Design review of a minibinder against a DUF6318 protein from Ruania

The site on this DUF6318 domain-containing protein from Ruania mixes aromatic side chains with acidic and other polar groups, spread across helices, strands and loops. A binder has to cover the greasy surfaces without burying charges or hydrogen-bonding groups that it leaves unpaired. Every structure and outcome here was predicted by computer, and none was measured in a laboratory.

Target sequence: MAMEKESVEGAIAAAEYFMRLYPYIYASGEFTEWDAIVDEDRCENFCATARSGAVDLHAGGGYAVGGAVEVLSADGGGPYDDQEVDDVYIVELELSFESSEDVRSDGTREHYDGAERSARVALIWVDDRWRVIDAWNHEAES

Starting binder, 65 residues: NKLVEILLSLLKIFDPKEYKKYKKEKKEGNDELMEKVFKKAFKEWPRFGKTMYKKYLKVKKEEEK

Predicted complex (target, then binder):
Amino acid sequence: MAMEKESVEGAIAAAEYFMRLYPYIYASGEFTEWDAIVDEDRCENFCATARSGAVDLHAGGGYAVGGAVEVLSADGGGPYDDQEVDDVYIVELELSFESSEDVRSDGTREHYDGAERSARVALIWVDDRWRVIDAWNHEAES
Amino acid sequence: NKLVEILLSLLKIFDPKEYKKYKKEKKEGNDELMEKVFKKAFKEWPRFGKTMYKKYLKVKKEEEK
Repeated sequence: MAMEKESVEGAIAAAEYFMRLYPYIYASGEFTEWDAIVDEDRCENFCATARSGAVDLHAGGGYAVGGAVEVLSADGGGPYDDQEVDDVYIVELELSFESSEDVRSDGTREHYDGAERSARVALIWVDDRWRVIDAWNHEAES
Repeated sequence: NKLVEILLSLLKIFDPKEYKKYKKEKKEGNDELMEKVFKKAFKEWPRFGKTMYKKYLKVKKEEEK
């Protein structure tokens, strides 16, 4: 698997895997795989917010359906020395999100339309595995 | 300031141009910029937006009473 080696191709595979975990944590309330790849201390904005939302949904007895992620294109670079972290890889993804629905225990349902989005994921290779240290969902920065 | 932290968090993800500008020079009208960036969040990443909005409302309530 490309994800098992330190390379730009490996970083891309890890970023794609990370993005597929996003709908999974909302659907399942299972965080084992998410916690294994997320550097919670560094990815305190996007990752922590996403996890908190999934926890709240499942704590209330709810779950999500749908929301599958398709990678339309991927481009990666690295390693770079940036900020306080050495050897950072940056992956830019174009993603298609399937529509999804949050189902709550009280019978309430909330629908989220599908969409195509750009995402940028920052990763490091530590202890023979990838760690996600930040993520953005925005237009590419010039 | 917890409201500023929320604003910076949203801007970093949804409007990095404005994030850099805001960090360099504090802007007046934080409420207007907050509303603008929440609209982007709700459109682009609605679950993230919802989670952050709950946090925003909680902080706003604490600062008012």

In the starting design, the binder's loop residue Trp45 lay against target Tyr22, Phe46, Phe97, Arg117 and Asn137, with helices 1, 3 and 4 supplying the surrounding contacts. Each trial edited the template, meaning the best binder up to that point.

Trial 1. Due to Glu44Thr, the predicted interaction was undermined. Binder Glu44, in helix 3, had made a backbone hydrogen bond to target Arg117, and the variant could not be placed reliably on the target. Threonine has the same backbone groups, so that bond alone does not explain the loss.

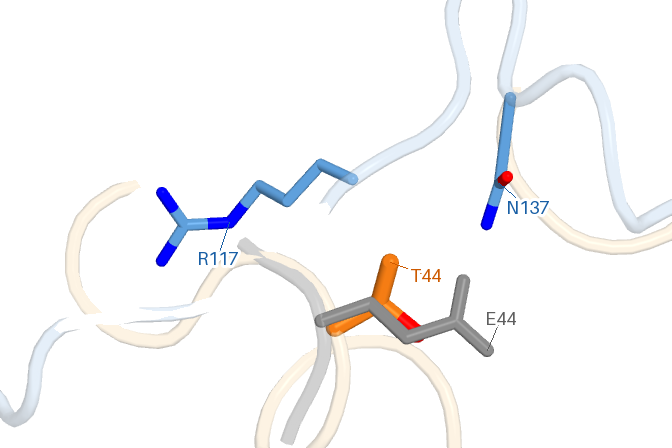
Glu44Thr beside target Arg117 and Asn137, with the old side chain gray, the new one orange and target residues blue. Dashes in these pictures mark polar contacts in a single prediction; only those that persist from model to model count as bonds in the text.

Trial 2. With Pro46Leu + Met52Gln, the complex was expected to form less readily. In helix 4, Pro46 had rested on target Tyr112 and Met52 on target Thr49. No dependable binding geometry emerged. Losing proline's rigidity or making a nonpolar contact polar could each have been responsible.

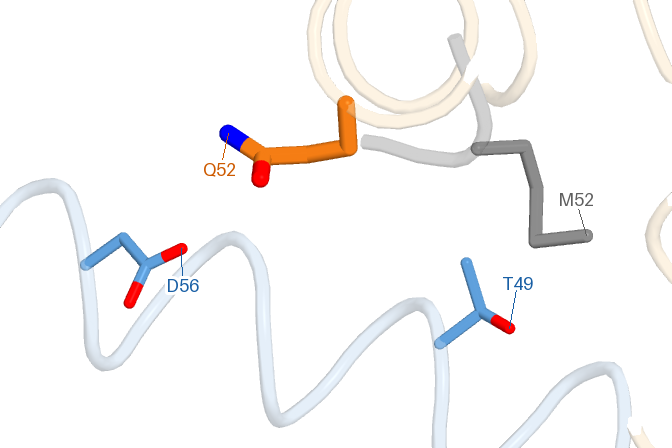
Met52Gln, overlaid on the template's pose, near target Thr49 and Asp56.

Trial 3. Computed for Ile13Ser: essentially unaltered binding. Ile13, in helix 1, had packed against target Asn45, Phe46 and Asn137, whereas serine hydrogen-bonded to target Asn45. The polar bond may have offset the lost packing. The template kept isoleucine.

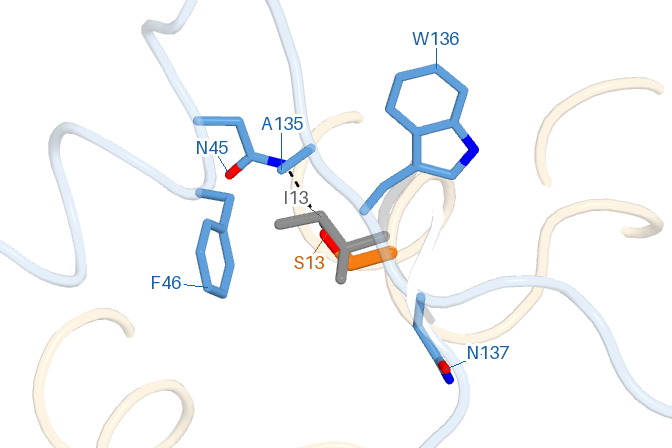
Ile13Ser with target Asn45, Phe46, Ala135, Trp136 and Asn137.

Trial 4. Lys12Phe undermined the modelled interaction. Lys12, in helix 1, had formed a salt bridge with target Asp134, and the variant's placement was uncertain. A phenyl ring cannot pair with a carboxylate, which suggested that a positive charge was useful here.

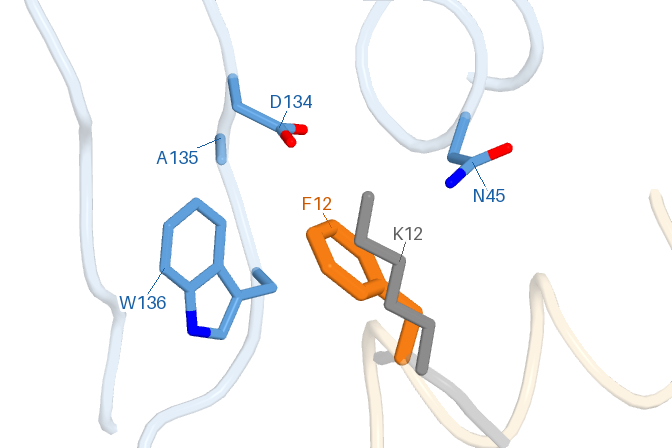
Lys12Phe near target Asn45, Asp134, Ala135 and Trp136.

Trial 5. If the binder underwent Phe14Tyr, its complex was predicted to form less readily. Phe14, in helix 1, had only grazed target Asn137, yet an added hydroxyl left no trustworthy pose. So light a contact explains little, and the ring may have mattered more to the binder's own packing.

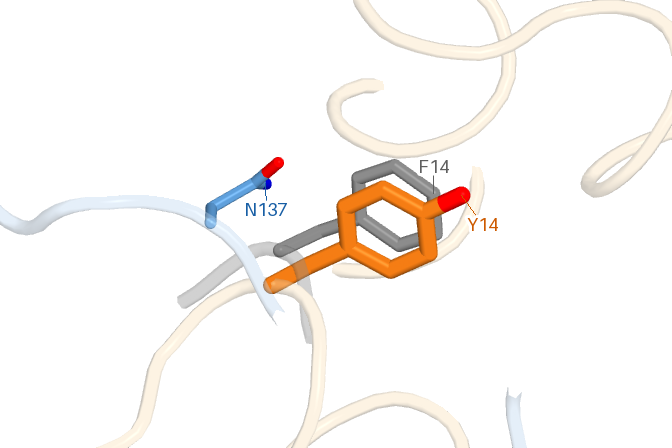
Phe14Tyr beside target Asn137.

Trial 6. Computed for Ile13Leu + Pro46Glu + Phe48Gln: weaker binding. Ile13 had touched target Asn45, Phe46 and Asn137, Pro46 had touched target Tyr112, and Phe48, in helix 4, had covered target Phe46 and Thr49. The variant did not dock convincingly. Making two nonpolar contacts polar was a plausible cause, but no single edit could be blamed.

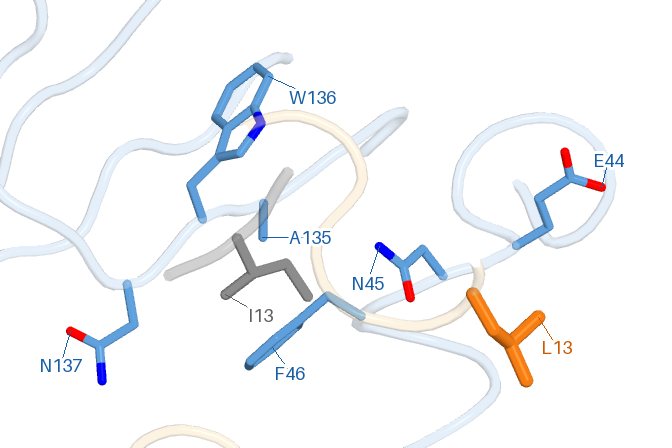
Ile13Leu, overlaid on the template's pose, near target Asn45, Phe46 and Asn137.

Trial 7. Due to Glu44Phe, the predicted interaction suffered. With a bulky ring at the position that made the backbone bond to target Arg117, the binder's placement became unreliable. Both replacements so far had removed a negative charge, although Glu44 had shown no salt bridge with the target.

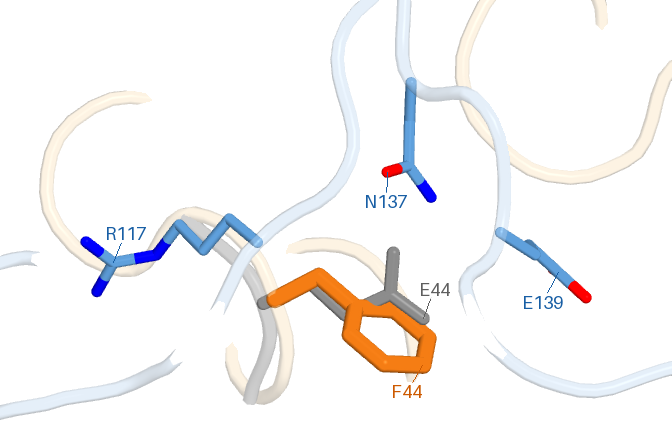
Glu44Phe near target Arg117, Asn137 and Glu139.

Trial 8. With Lys43Met, the complex was expected to form less readily. Lys43, in helix 3, had also bonded to target Arg117 through the backbone, and the variant gave no firm pose. Methionine keeps much of lysine's length without its charge, but the contacts did not show why that mattered.

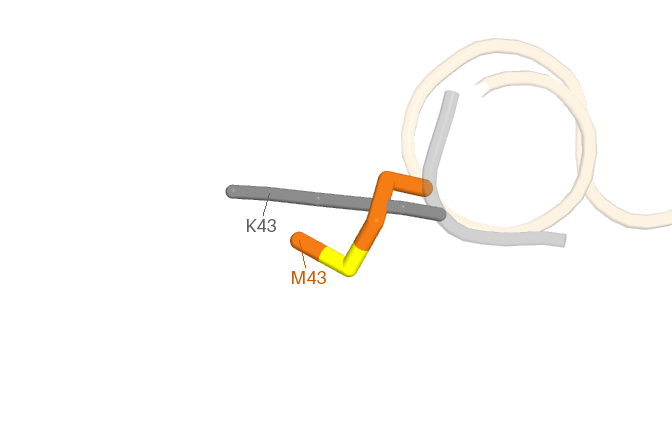
Lys43Met, with no target residue close enough to be drawn.

Trial 9. Computed for Glu44Ser: weaker binding. A small polar side chain also left the docking uncertain, so the backbone bond to target Arg117 could not be confirmed. This template had tolerated none of the replacements at position 44, and the starting design remained in place.

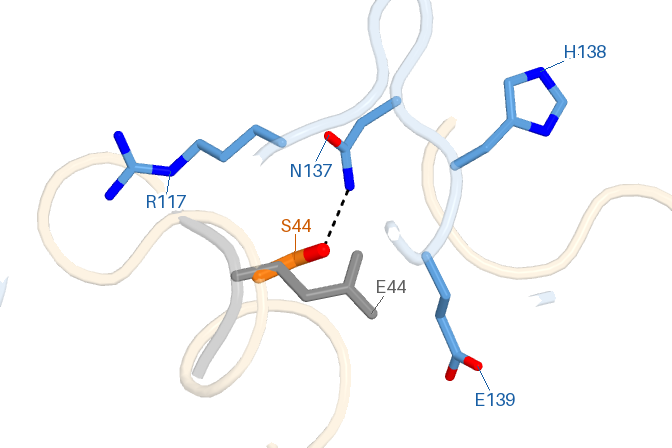
Glu44Ser near target Arg117, Asn137, His138 and Glu139.

Trial 10. Due to Thr51Val + Met52Ile, the predicted interaction was reinforced. Both helix 4 positions kept their partners, with Val51 on target Thr49 and Gly53, and Ile52 on target Thr49. Binder Phe48 gained contact with target Ala50, while binder Ser9 lost a backbone bond to target Asn45. Valine swaps threonine's hydroxyl for a methyl and isoleucine is less flexible than methionine, so the pair probably presented a firmer nonpolar face to the target helix. Neither was tested alone, and both entered the template.

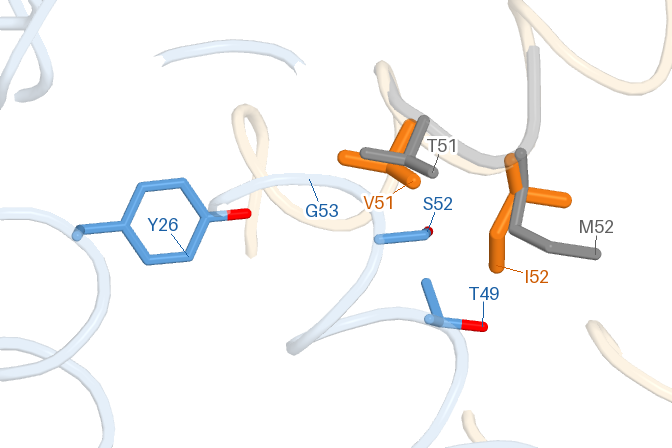
Thr51Val + Met52Ile with target Tyr26, Thr49, Ser52 and Gly53.

Trial 11. If the binder underwent Phe14Trp, its complex was predicted to form far less readily. Phe14 now packed against target Asn137, and tryptophan gave no credible placement. Together with the tyrosine result, this suggested little room for a larger or more polar ring.

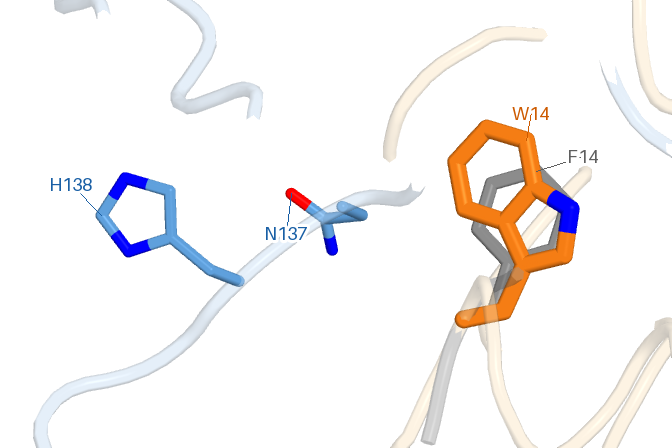
Phe14Trp beside target Asn137 and His138.

Trial 12. Computed for Arg47Tyr: much weaker binding. Arg47, in helix 4, had packed against target Tyr26 and Tyr112, hydrogen-bonded to target Ser100 and formed a salt bridge with target Asp102. The variant found no settled pose. Tyrosine can pack against rings, but it lacks the charge and multiple hydrogen-bond donors that probably suited arginine to this spot.

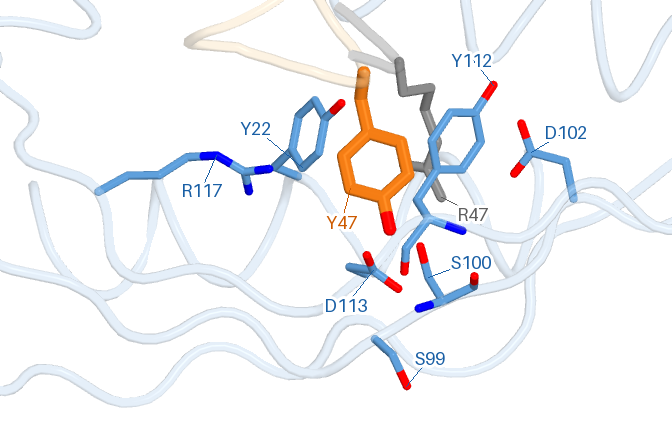
Arg47Tyr, overlaid on the template's pose, near target Tyr22, Ser100, Asp102 and Tyr112.

Trial 13. Pro16Arg reinforced the modelled interaction. Pro16, in helix 2, had merely brushed target Trp136 and His138. Arginine formed a salt bridge with target Asp134, lay against target Trp136 and made a backbone hydrogen bond to target Glu139, while binder Phe48 gained contact with target Tyr22. A long cationic side chain appeared well matched to an acid beside an aromatic ring, and Arg16 joined the template.

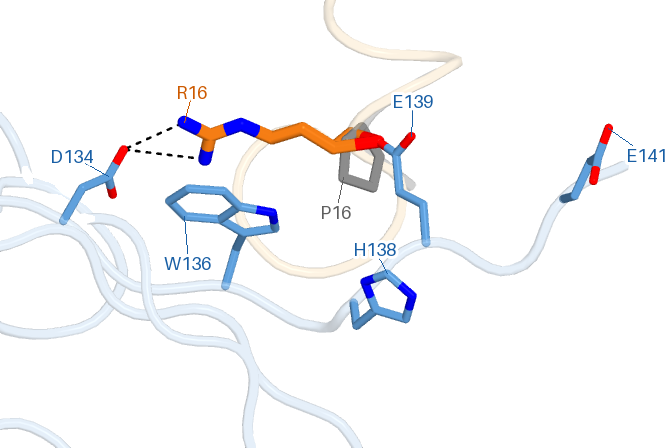
Pro16Arg with target Asp134, Trp136, His138, Glu139 and Glu141.

Trial 14. With Arg47Tyr, now on the new template, the complex was expected to form far less readily. Arg47 had retained its earlier partners and also hydrogen-bonded to target Tyr22. The tyrosine variant again could not be positioned with confidence, so the added contacts at Arg16 evidently did not make up for losing this network.

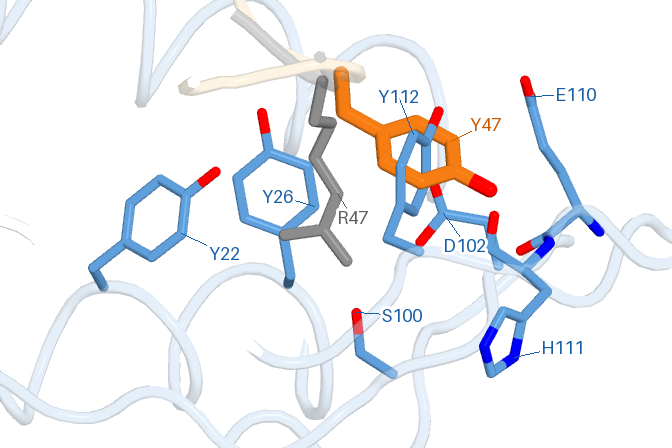
Arg47Tyr, overlaid on the template's pose, near target Tyr22, Tyr26, Ser100, Asp102 and Tyr112.

Trial 15. Computed for Phe48Leu: tighter binding. Leucine kept the packing on target Phe46, Thr49 and Ala50 but no longer reached target Tyr22. Binder Trp45 and Arg47 lost their hydrogen bonds to that tyrosine. At target Asn137, binder Trp45 gained packing and a hydrogen bond, and binder Glu44 traded a hydrogen bond for packing. The smaller nonpolar side chain may have let its neighbours settle more comfortably. Leu48 was carried forward.

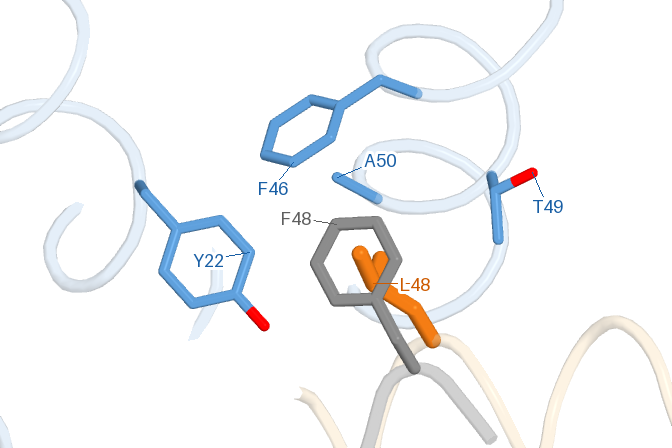
Phe48Leu with target Tyr22, Phe46, Thr49 and Ala50.

Trial 16. Due to Lys12Arg + Lys26Gly + Glu44Thr, the predicted interaction was reinforced. Lys12 had by then only packed on target Asn45, whereas arginine added a hydrogen bond to it and a salt bridge to target Asp134. Loop position 26 made no lasting target contact with either residue. Thr44 preserved the backbone bond to target Arg117 and the packing on target Asn137, and binder Trp45 gained contact with target Met19. Arg12 offered the clearest rationale, but its effect was not isolated. Glu44Thr had hurt in trial 1, so either its effect depended on context or the other edits outweighed it. All three entered the template.

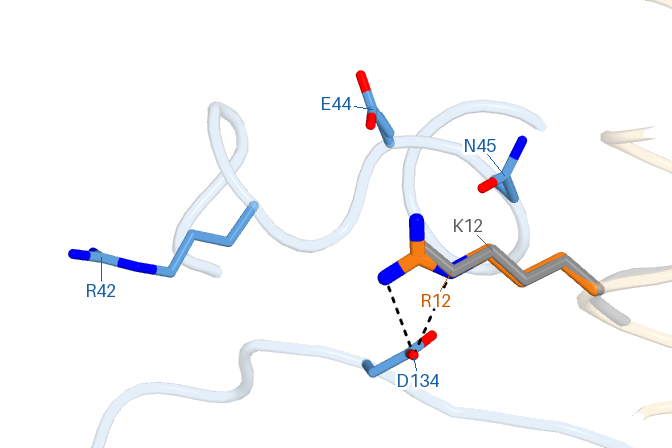
Lys12Arg with target Arg42, Glu44, Asn45 and Asp134.

Trial 17. If the binder underwent Val59Ala, its complex was predicted to form about as readily. Neither side chain at this helix 4 position held a persistent contact with the target, which was consistent with the neutral result. The template kept valine.

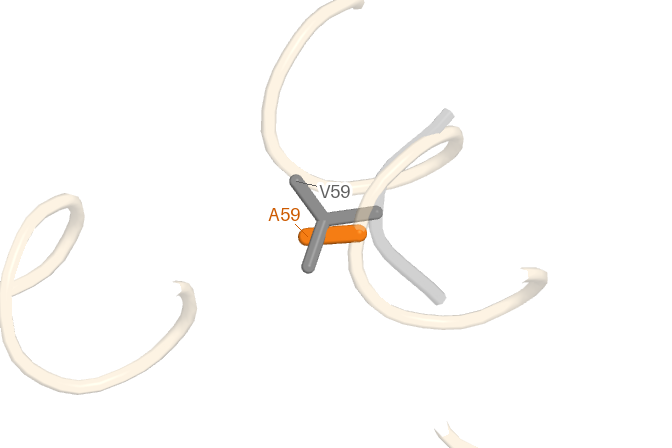
Val59Ala, with no target residue close enough to be drawn.

Trial 18. Computed for Ser9Arg + Arg16Lys + Lys40Ile: much weaker binding. In helix 1, Arg9 merely packed on target Asn45, where serine had hydrogen-bonded. Lys16 kept the contacts with target Asp134 and Trp136. In helix 3, Ile40 gave up lysine's salt bridge with target Glu139 and scarcely reached it. Binder Arg12 lost its hydrogen bond to target Asn45, and binder Thr44 and Trp45 lost packing on target Asn137 and Met19, respectively. Binder Lys54 came near the like-charged target Arg104. The lost polar pairings probably contributed, and the return of hydrogen bonds from binder Trp45 and Arg47 to target Tyr22 did not compensate. The edits could not be judged separately, and none was kept.

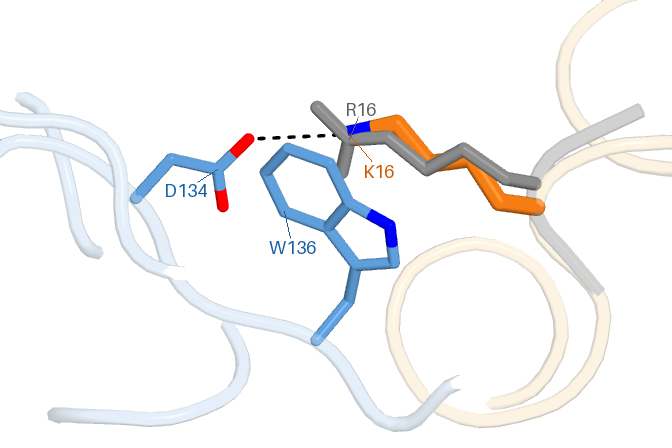
Arg16Lys beside target Asp134 and Trp136.

Trial 19. Tyr22Ala left the predicted interaction essentially undisturbed. The binder's Tyr22, in helix 2, had no steady hold on the target, and neither did alanine. Removing the ring brought no advantage, so the template stayed unchanged.

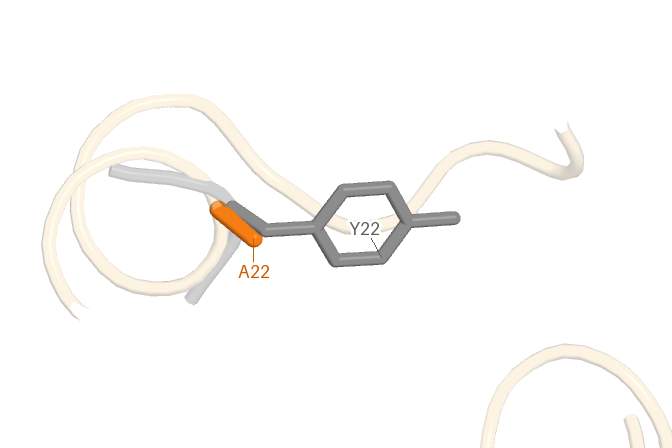
Binder Tyr22Ala, with no target residue close enough to be drawn.

The best design was the template from trial 16, carrying Lys12Arg + Pro16Arg + Lys26Gly + Glu44Thr + Phe48Leu + Thr51Val + Met52Ile. Its predicted binding was far better than that of the starting design, and its interface was modelled with confidence.

Final binder: NKLVEILLSLLRIFDRKEYKKYKKEGKEGNDELMEKVFKKAFKTWPRLGKVIYKKYLKVKKEEEK

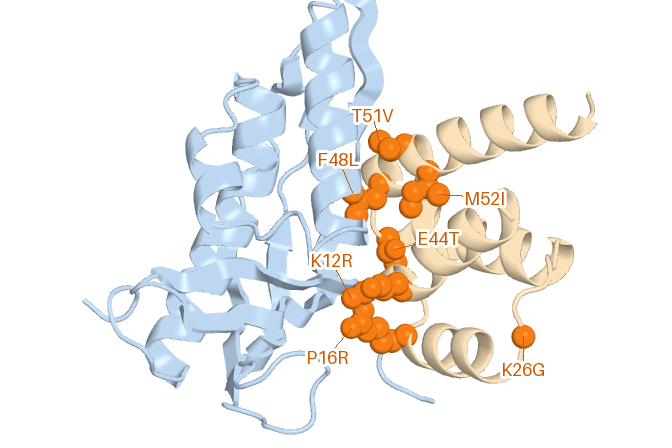
The final complex, with the target pale blue, the binder pale orange and side chains that differ from the start as orange spheres.

The predictions favored a nonpolar centre bordered by cationic side chains. Binder Trp45 lay among target Met19, Tyr22, Phe46, Phe97, Arg117 and Asn137, although it was never edited and its necessity was untested. Beside it, binder Pro46 rested on target Tyr112. Aliphatic residues suited the target helix around Thr49, with leucine preferred to phenylalanine at binder position 48, and Val51 and Ile52 favored as a pair.

Around that centre, the predictions favored binder Arg47 against target Asp102, Ser100 and the adjacent tyrosines, and Arg16 against target Asp134 and Trp136. The best design also paired binder Arg12 with target Asp134 and Asn45, Ser9 with target Asn45, Lys40 with target Glu139, and Lys50 with target Glu110. Binder position 13 accepted isoleucine or serine, while positions 22 and 59 tolerated alanine.

The predictions argued against aromatic replacements for the cations at binder positions 12 and 47, and against enlarging Phe14. They also urged caution with polar substitutions on the nonpolar face of helix 4, which were tried only in combinations, and with edits at binder positions 43 and 44, where backbone contacts with target Arg117 did not make the side chains freely interchangeable.